Student: A lone tryptophan sits on the helical face of our target, AriR, a two-component-system connector protein from Gammaproteobacteria. What does a nanobody need to bind there?

The target sequence is: MHQQPDIYARLQDTALSDYFRNAGDKLVDESAVMSLAINSILQSEGHLNNKAIILWLIQALETTDDVVTADVIRKTLEIVVGYTMDDI

The starting nanobody is: QLQLVESGGGLVQAGGSLRLSCTASGSAEYMGWFRQGPGKEREFVASILIKFRLVYYVDSVKGRFTISRDNAKNTLYLQMNSLKSEDTAVYYCAASTDYPDFDFDHWGKGTRVTVSS

Co-folded model of the target and the binder:
């Protein structure tokens, strides 16, 4: 059985997971930031959900002084917020 | 073929500081530090996504440890301040070349840190 690990399988929001899985080359940098956020939250024994990811990304954005990096984080944040606001 | 060589370990009194270095022979986008204390399993300490300089630390080292990178020297650093006896371990540098998967597939041989009380 040849399956690569899928970090998005840990995310309960399947629509958000599918968006990143299906993005291909269009979201490589945003996918890397998302992967770091997910792993960071899981390492801290926090609950992995869209709100936790949003808080992580906001903190990362506040501590980043590079314009290109901030743009990638901001784009990632916009995607996650888009999938989150429907149920809040 | 990516090679990772750690240095900077040693004996230090509690409350002291050490800086660990890891020199890489090639490119990796995701690097980190792990440690293994006496009689314990290896545990994650800190990581950096190098392209974006995004860092993460486990809670037990937040505020005391700082990860940074010197791109010109291809070297990753771990500045360890306010060291505690619990920080005694062999510290390993690790890298992932299967980006964006976090499966660390390259490891150094480790450098020993001993914190005495």
């Amino acid at each position: 059985m040849h399956q690569q690990p899928d970090i998005y399988a840990r995310l309960q929001d399947t629509a958000l997971s599918d968006y990143f899985r299906n993005a291909g080359d269009k979201l490589v940098d945003e996918s890397a930031v998302m992967s770091l956020a997910i792993n960071s939250i899981l390492q801290s024994e926090g609950h992995l959900n869209n709100k936790a990811i949003i808080l992580w990304l906001i903190q990362a954005l506040e501590t980043t002084d590079d314009v290109v990096t901030a743009d990638v984080i901001r784009k990632t944040l916009e995607i996650v917020v888009g999938y989150t606001m429907d149920d809040i | 073929q990516l090679q990772l060589v750690e240095s900077g370990g040693g004996l230090v009194q509690a409350g002291g500081s050490l800086r660990l270095s890891c020199t890489a022979s090639g490119s990796a986008e995701y690097m980190g530090w792990f440690r293994q204390g006496p009689g314990k399993e290896r545990e994650f300490v800190a990581s950096i996504l190098i392209k974006f300089r995004l860092v993460y630390y486990v809670d037990s080292v937040k505020g005391r440890f700082t990860i940074s990178r010197d791109n010109a020297k291809n070297t990753l650093y771990l500045q360890m301040n306010s060291l505690k006896s619990e920080d005694t371990a062999v510290y390993y540098c690790a890298a992932s070349t299967d980006y964006p998967d976090f499966d660390f597939d390259h490891w150094g041989k480790g450098t020993r840190v001993t914190v005495s009380s």

Tutor: The structures and outcomes here all come from computation, not experiment. Numbering is sequential along each chain, with no antibody scheme. At the start, the binder's Tyr30, Leu49, Phe52 and Leu54 cover a largely nonpolar patch, and its Lys51 forms a salt bridge with target Asp29.

Student: What does mutating binder Leu54 to Ser do?

Tutor: It is predicted to be harmful. Leucine rests against target Val33, Leu36 and Ile73, and the serine variant has no reliable placement. A small polar side chain probably leaves that greasy patch poorly covered.

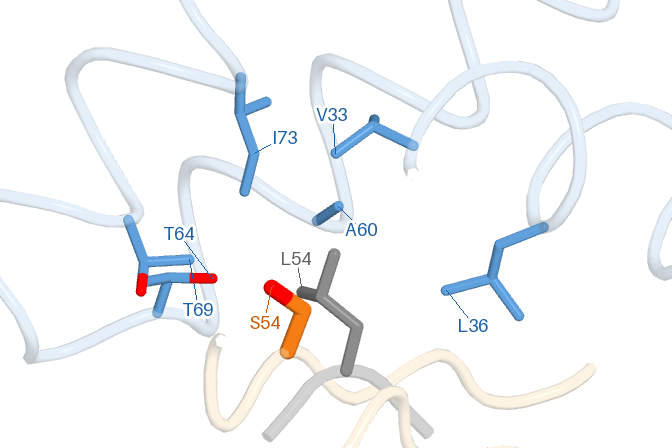
Leu54 to Ser near target Val33, Leu36 and Ile73, with the old side chain gray, the new one orange and target residues blue. These views use one predicted model apiece and draw its polar contacts as dashes; only those that persist from model to model count as bonds in the text.

Student: And binder Tyr56 to Trp?

Tutor: The modelled interaction stays about the same. Tyrosine touches target Ser40 and Gln43; tryptophan keeps Ser40 and trades Gln43 for the target's own Trp56 and Gln59. It looks like an even exchange, and tyrosine stays.

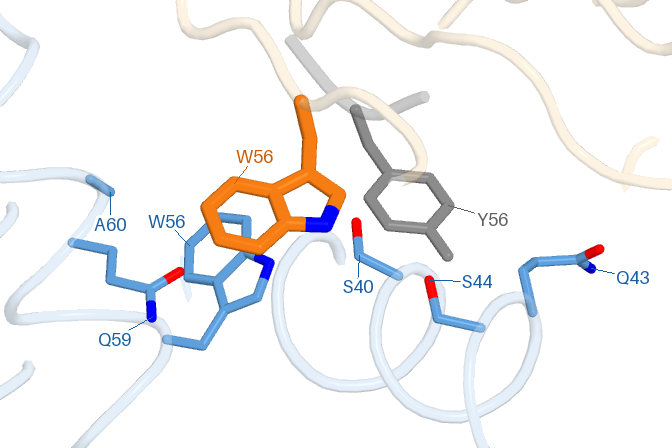
Binder Tyr56 to Trp beside target Ser40, Gln43, Trp56 and Gln59.

Student: What about binder Phe102 to Arg?

Tutor: That is predicted to be harmless, with no gain, so it is not kept. The ring lies against target Ser35 and Asn39. Arginine's placement is uncertain, so the contacts cannot explain the tolerance.

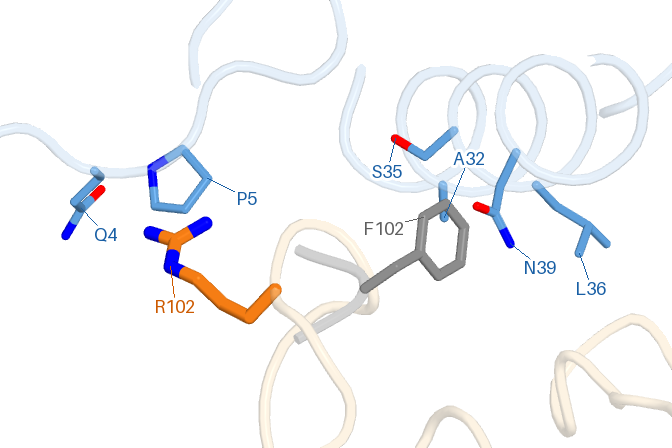
Phe102 to Arg, laid onto the earlier design's pose, near target Ser35 and Asn39.

Student: Suppose one step combines binder Tyr56 to Leu and Tyr99 to Asp.

Tutor: The design is less likely to bind, by the model. Tyr56 meets target Ser40 and Gln43, while Tyr99 meets target Val28 and Ala32. The variant cannot be placed reliably. Losing two broad rings may cost packing, but neither mutation can be singled out.

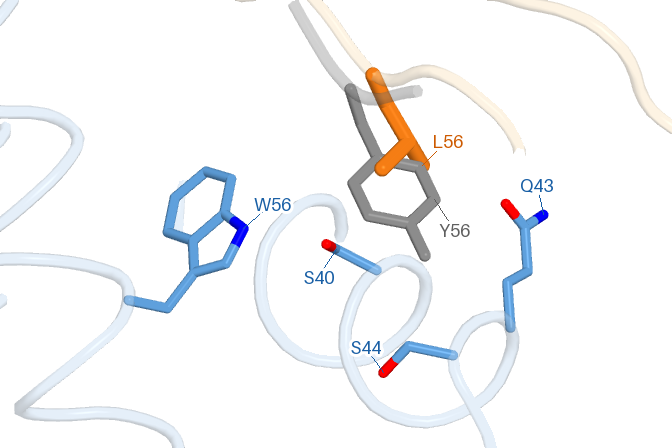
Binder Tyr56 to Leu near target Ser40, Gln43 and Trp56.

Student: How does binder Tyr30 to Ile fare?

Tutor: The modelled interaction gets much stronger. Tyrosine touches target Leu36, whereas isoleucine reaches Ser35 too. The binder shifts: its Tyr99 also meets Ser35, and its Pro100 gains a backbone-to-backbone hydrogen bond with target Ile7. A more compact nonpolar side chain may let the nanobody seat better. This becomes the best design so far.

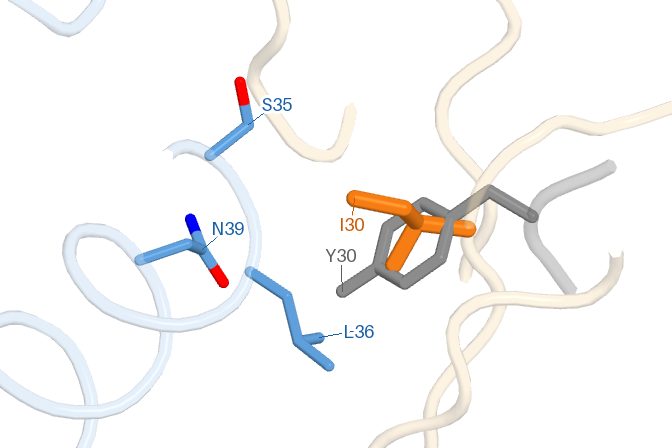
Tyr30 to Ile beside target Ser35, Leu36 and Asn39.

Student: From there, what about binder Ile30 to Glu?

Tutor: It is predicted to be very harmful. Isoleucine's fit against target Ser35 and Leu36 gives way to an uncertain pose. Burying a charge beside leucine is probably costly, and Ile30 stays.

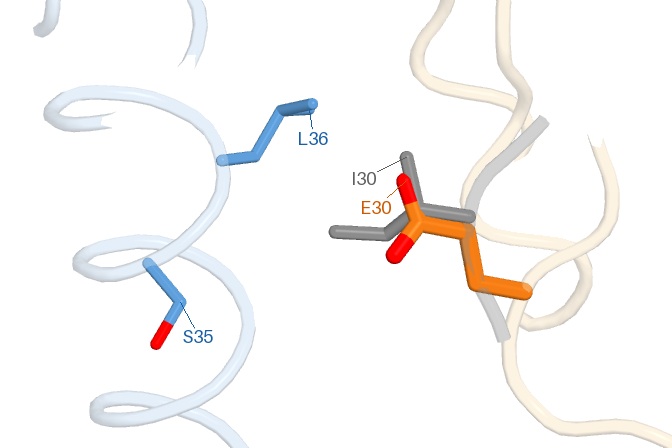
Ile30 to Glu beside target Ser35 and Leu36.

Student: And binder Ser96 to Leu?

Tutor: This mutation is predicted to be helpful. Serine has no consistent target contact, and leucine only grazes target Asn39, but binder Phe102 gains a backbone hydrogen bond to that residue. The benefit may be indirect, through the shape of the loop. Leu96 is carried forward with Ile30.

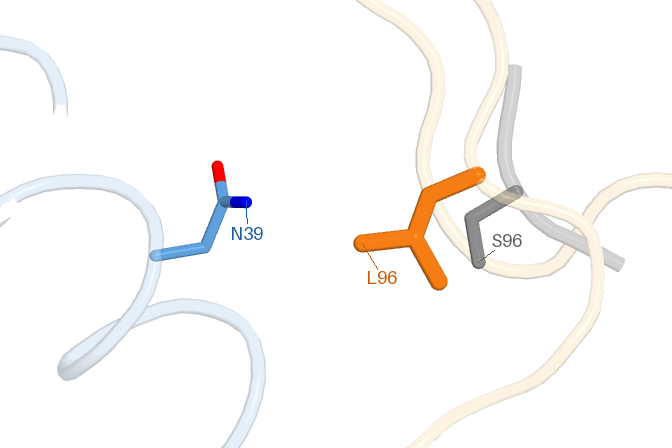
Ser96 to Leu near target Asn39.

Student: What if the charge flips, with binder Asp101 to Arg?

Tutor: By the model, binding is about as likely as before. Aspartate brushes target Gln3, Pro5 and Ile7, while arginine lies against Gln4 and hydrogen-bonds to it. Such a bond may gain little over bonding with water. The mutation is not kept.

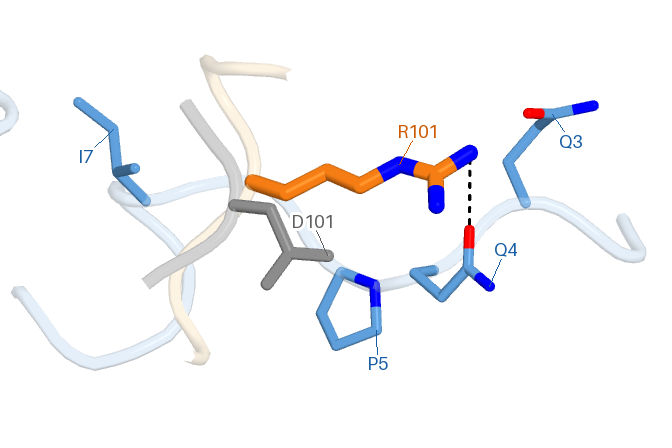
Asp101 to Arg near target Gln3, Gln4, Pro5 and Ile7.

Student: What does binder Leu54 to Phe do?

Tutor: The modelled interaction gets much weaker. Leucine now nestles among target Val33, Leu36, Trp56 and Ile73, and no dependable pose emerges with phenylalanine. Both are hydrophobic, so the rigid ring is probably too bulky or poorly shaped for this pocket.

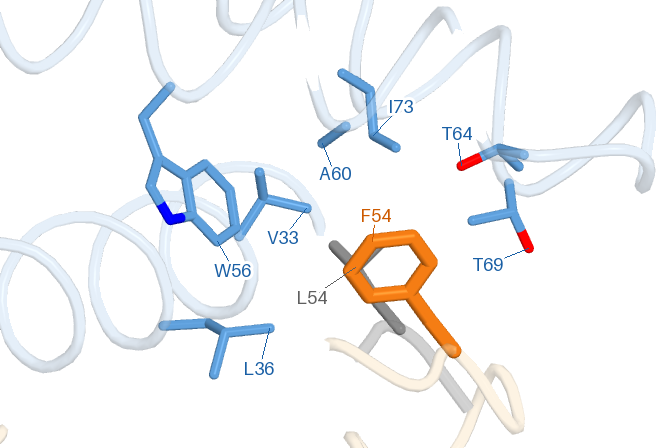
Leu54 to Phe among target Val33, Leu36, Trp56 and Ile73.

Student: And binder Leu54 to Met together with Tyr56 to Trp?

Tutor: The pair is predicted to be very harmful. Methionine keeps leucine's partners and adds target Thr69, and the new tryptophan keeps tyrosine's contacts with target Ser40 and Trp56. The losses lie elsewhere: binder Ile30 leaves target Ser35, binder Phe104 leaves target Asn39, and the backbone bond to target Ile7 disappears. Longer or larger side chains may disturb the seating. Tryptophan was tolerated alone, but in an earlier design, so methionine is only a suspect.

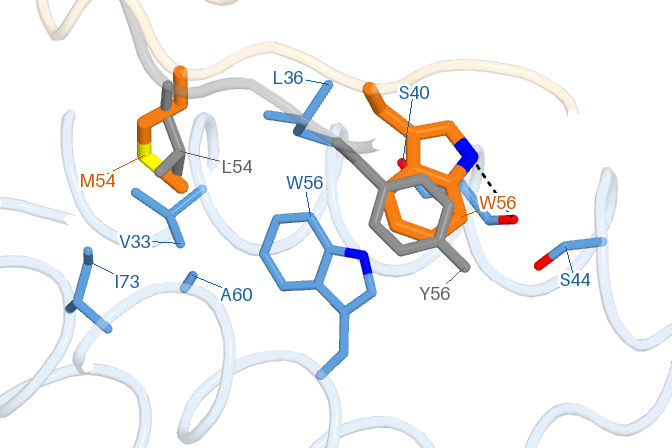
Binder Leu54 to Met and Tyr56 to Trp near target Val33, Leu36, Ser40, Trp56 and Ile73.

Student: How about binder Ser47 to Trp?

Tutor: Binding becomes far less likely, by the model. Serine hydrogen-bonds to target Ser40. Tryptophan gives that up to press against target Leu36, Asn39 and Gln43, while binder Phe102 loses its backbone bond to Asn39 and binder Phe104 loses its packing there. The large ring seems to displace its neighbours.

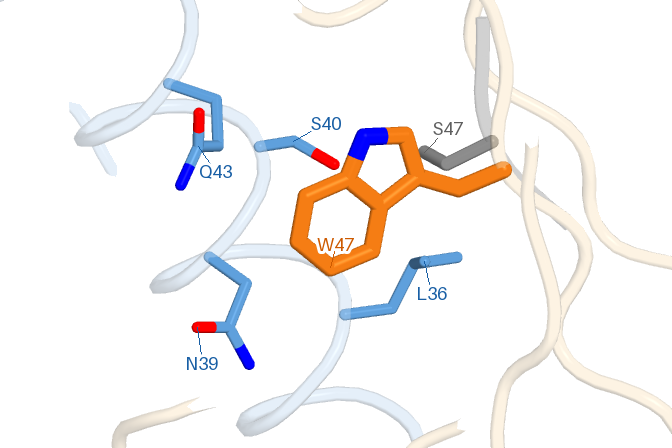
Ser47 to Trp near target Leu36, Asn39, Ser40 and Gln43.

Student: What happens with binder Asp101 to Ala?

Tutor: It is predicted to be harmless, though no improvement. Light contact with target Gln3, Pro5 and Ile7 becomes light contact with Pro5, Asp6 and Ile7, and binder Phe44 picks up target Ser40. The acid appears dispensable, but the best design so far is unchanged.

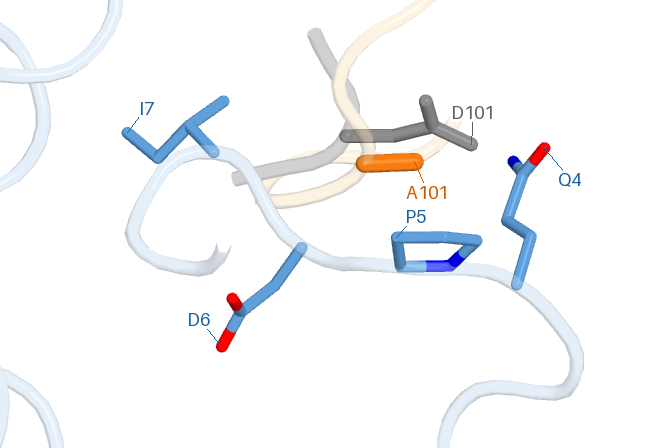
Asp101 to Ala near target Pro5, Asp6 and Ile7.

Student: And binder Phe102 to Ile?

Tutor: The modelled interaction holds about level. Phenylalanine here contacts target Ile7, Arg10 and Leu42, besides its backbone bond to Asn39, while isoleucine has no lasting contact. The contacts do not explain why that costs so little. Phe102 stays.

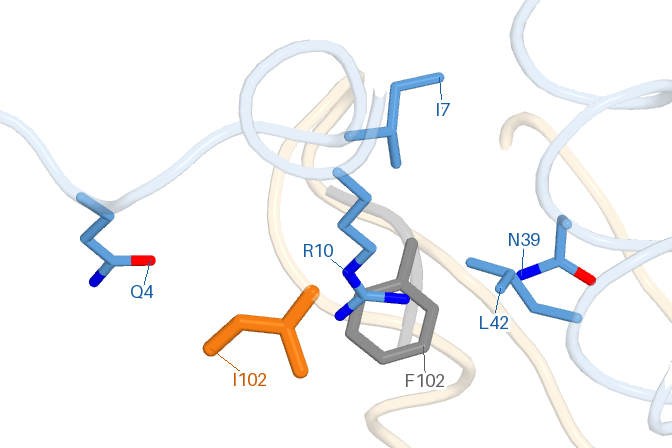
Phe102 to Ile near target Ile7, Arg10, Asn39 and Leu42.

Student: What about a step with binder Pro100 to Asp and Asp101 to Arg?

Tutor: The design is more likely to bind, by the model. Asp100 keeps proline's backbone bond with target Ile7. Arg101 skims target Gln4, Ile7 and Asn39 in place of aspartate's similarly light contacts, and binder Tyr99 gains a backbone hydrogen bond to target Ser35. Arginine alone made little difference, which points to Asp100 or the combination; perhaps removing proline lets the loop adjust. Both join the best design so far.

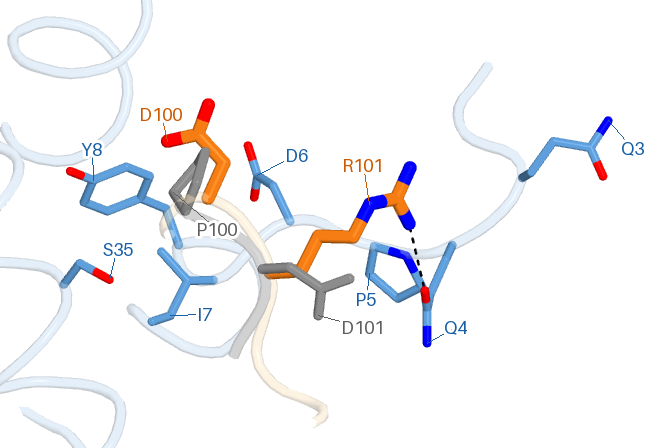
Pro100 to Asp and Asp101 to Arg near target Gln4, Ile7 and Ser35.

Student: What does binder Asp103 to Glu change?

Tutor: Predicted binding hardly moves. Aspartate hydrogen-bonds to target Gln4, and the longer glutamate finds no regular partner, suggesting that this bond is worth little. Asp103 remains.

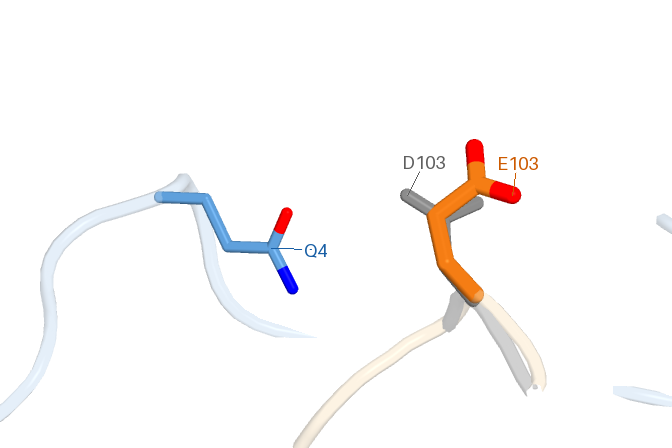
Asp103 to Glu near target Gln4.

Student: And binder Tyr56 to Arg with Tyr99 to Gly?

Tutor: Together they make the modelled interaction much weaker. Tyr56 lies against target Ser40 and Trp56, and Tyr99 covers target Ser31, Ala32 and Ser35. The variant has no trustworthy pose. Both rings are lost, and glycine may loosen the loop, but the two effects cannot be separated.

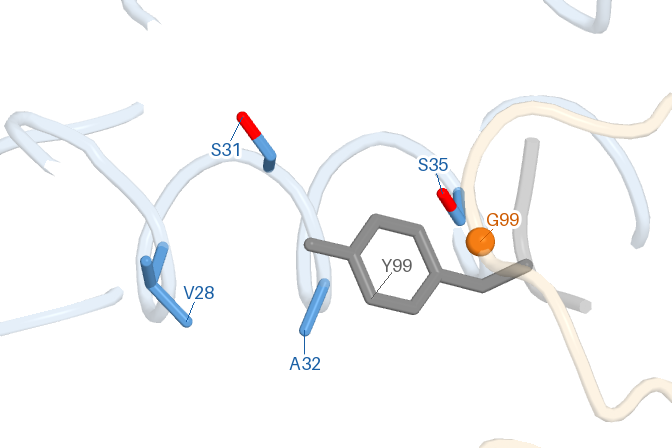
Tyr99 to Gly near target Val28, Ser31, Ala32 and Ser35.

Student: How do binder Phe52 to Gln and Arg101 to Ala fare?

Tutor: They are predicted to be harmful. Phenylalanine rests on target Asp29, Thr69 and Val72; glutamine instead makes a hydrogen bond to Asp29 and a backbone one to Thr69. Alanine keeps arginine's faint contact with target Ile7 and Asn39, but not Gln4. Polar bonds may fail to repay the ring's packing, though this step does not isolate that mutation.

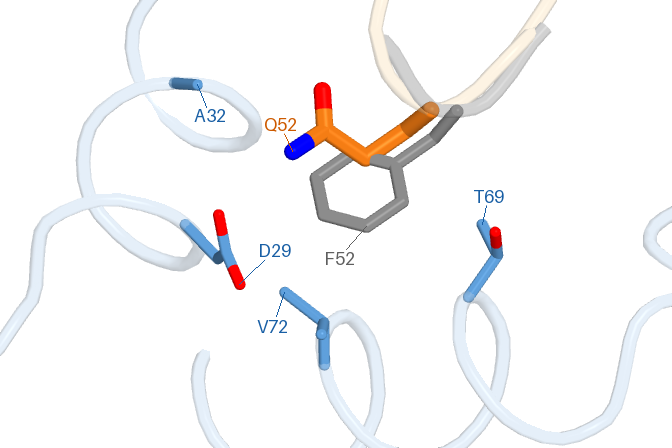
Phe52 to Gln near target Asp29, Thr69 and Val72.

Student: Which design is best overall?

Tutor: The one carrying Tyr30 to Ile, Ser96 to Leu, Pro100 to Asp and Asp101 to Arg. By the model, it is far more likely to bind than the start, and its interface is predicted with confidence.

Its sequence is: QLQLVESGGGLVQAGGSLRLSCTASGSAEIMGWFRQGPGKEREFVASILIKFRLVYYVDSVKGRFTISRDNAKNTLYLQMNSLKSEDTAVYYCAALTDYDRFDFDHWGKGTRVTVSS

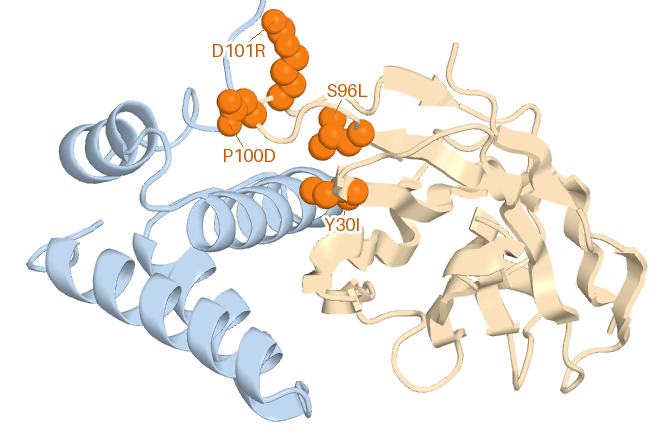
The whole final complex, with the target pale blue, the binder pale orange and side chains that differ from the start as orange spheres.

Student: So what does this target want from a binder?

Tutor: The predictions favor closely fitted nonpolar side chains around target Leu36: a compact isoleucine at binder position 30, and leucine at 54 reaching target Val33, Trp56 and Ile73. Around these, they favor the binder's small Ser47 bonding to target Ser40, and rings at binder positions 52, 56 and 99, although the case for those rings rests on paired mutations. The salt bridge from binder Lys51 persists, but its worth is untested.

In the binder's long loop, they favor Leu96 and the Asp100 and Arg101 pair, with backbone hydrogen bonds to target Ile7, Ser35 and Asn39. Binder positions 101 to 103 tolerate the single mutations tried. The predictions argue against an acid at 30, serine or phenylalanine at 54, and bulk at 47, and against any added contact that costs the binder its fit elsewhere.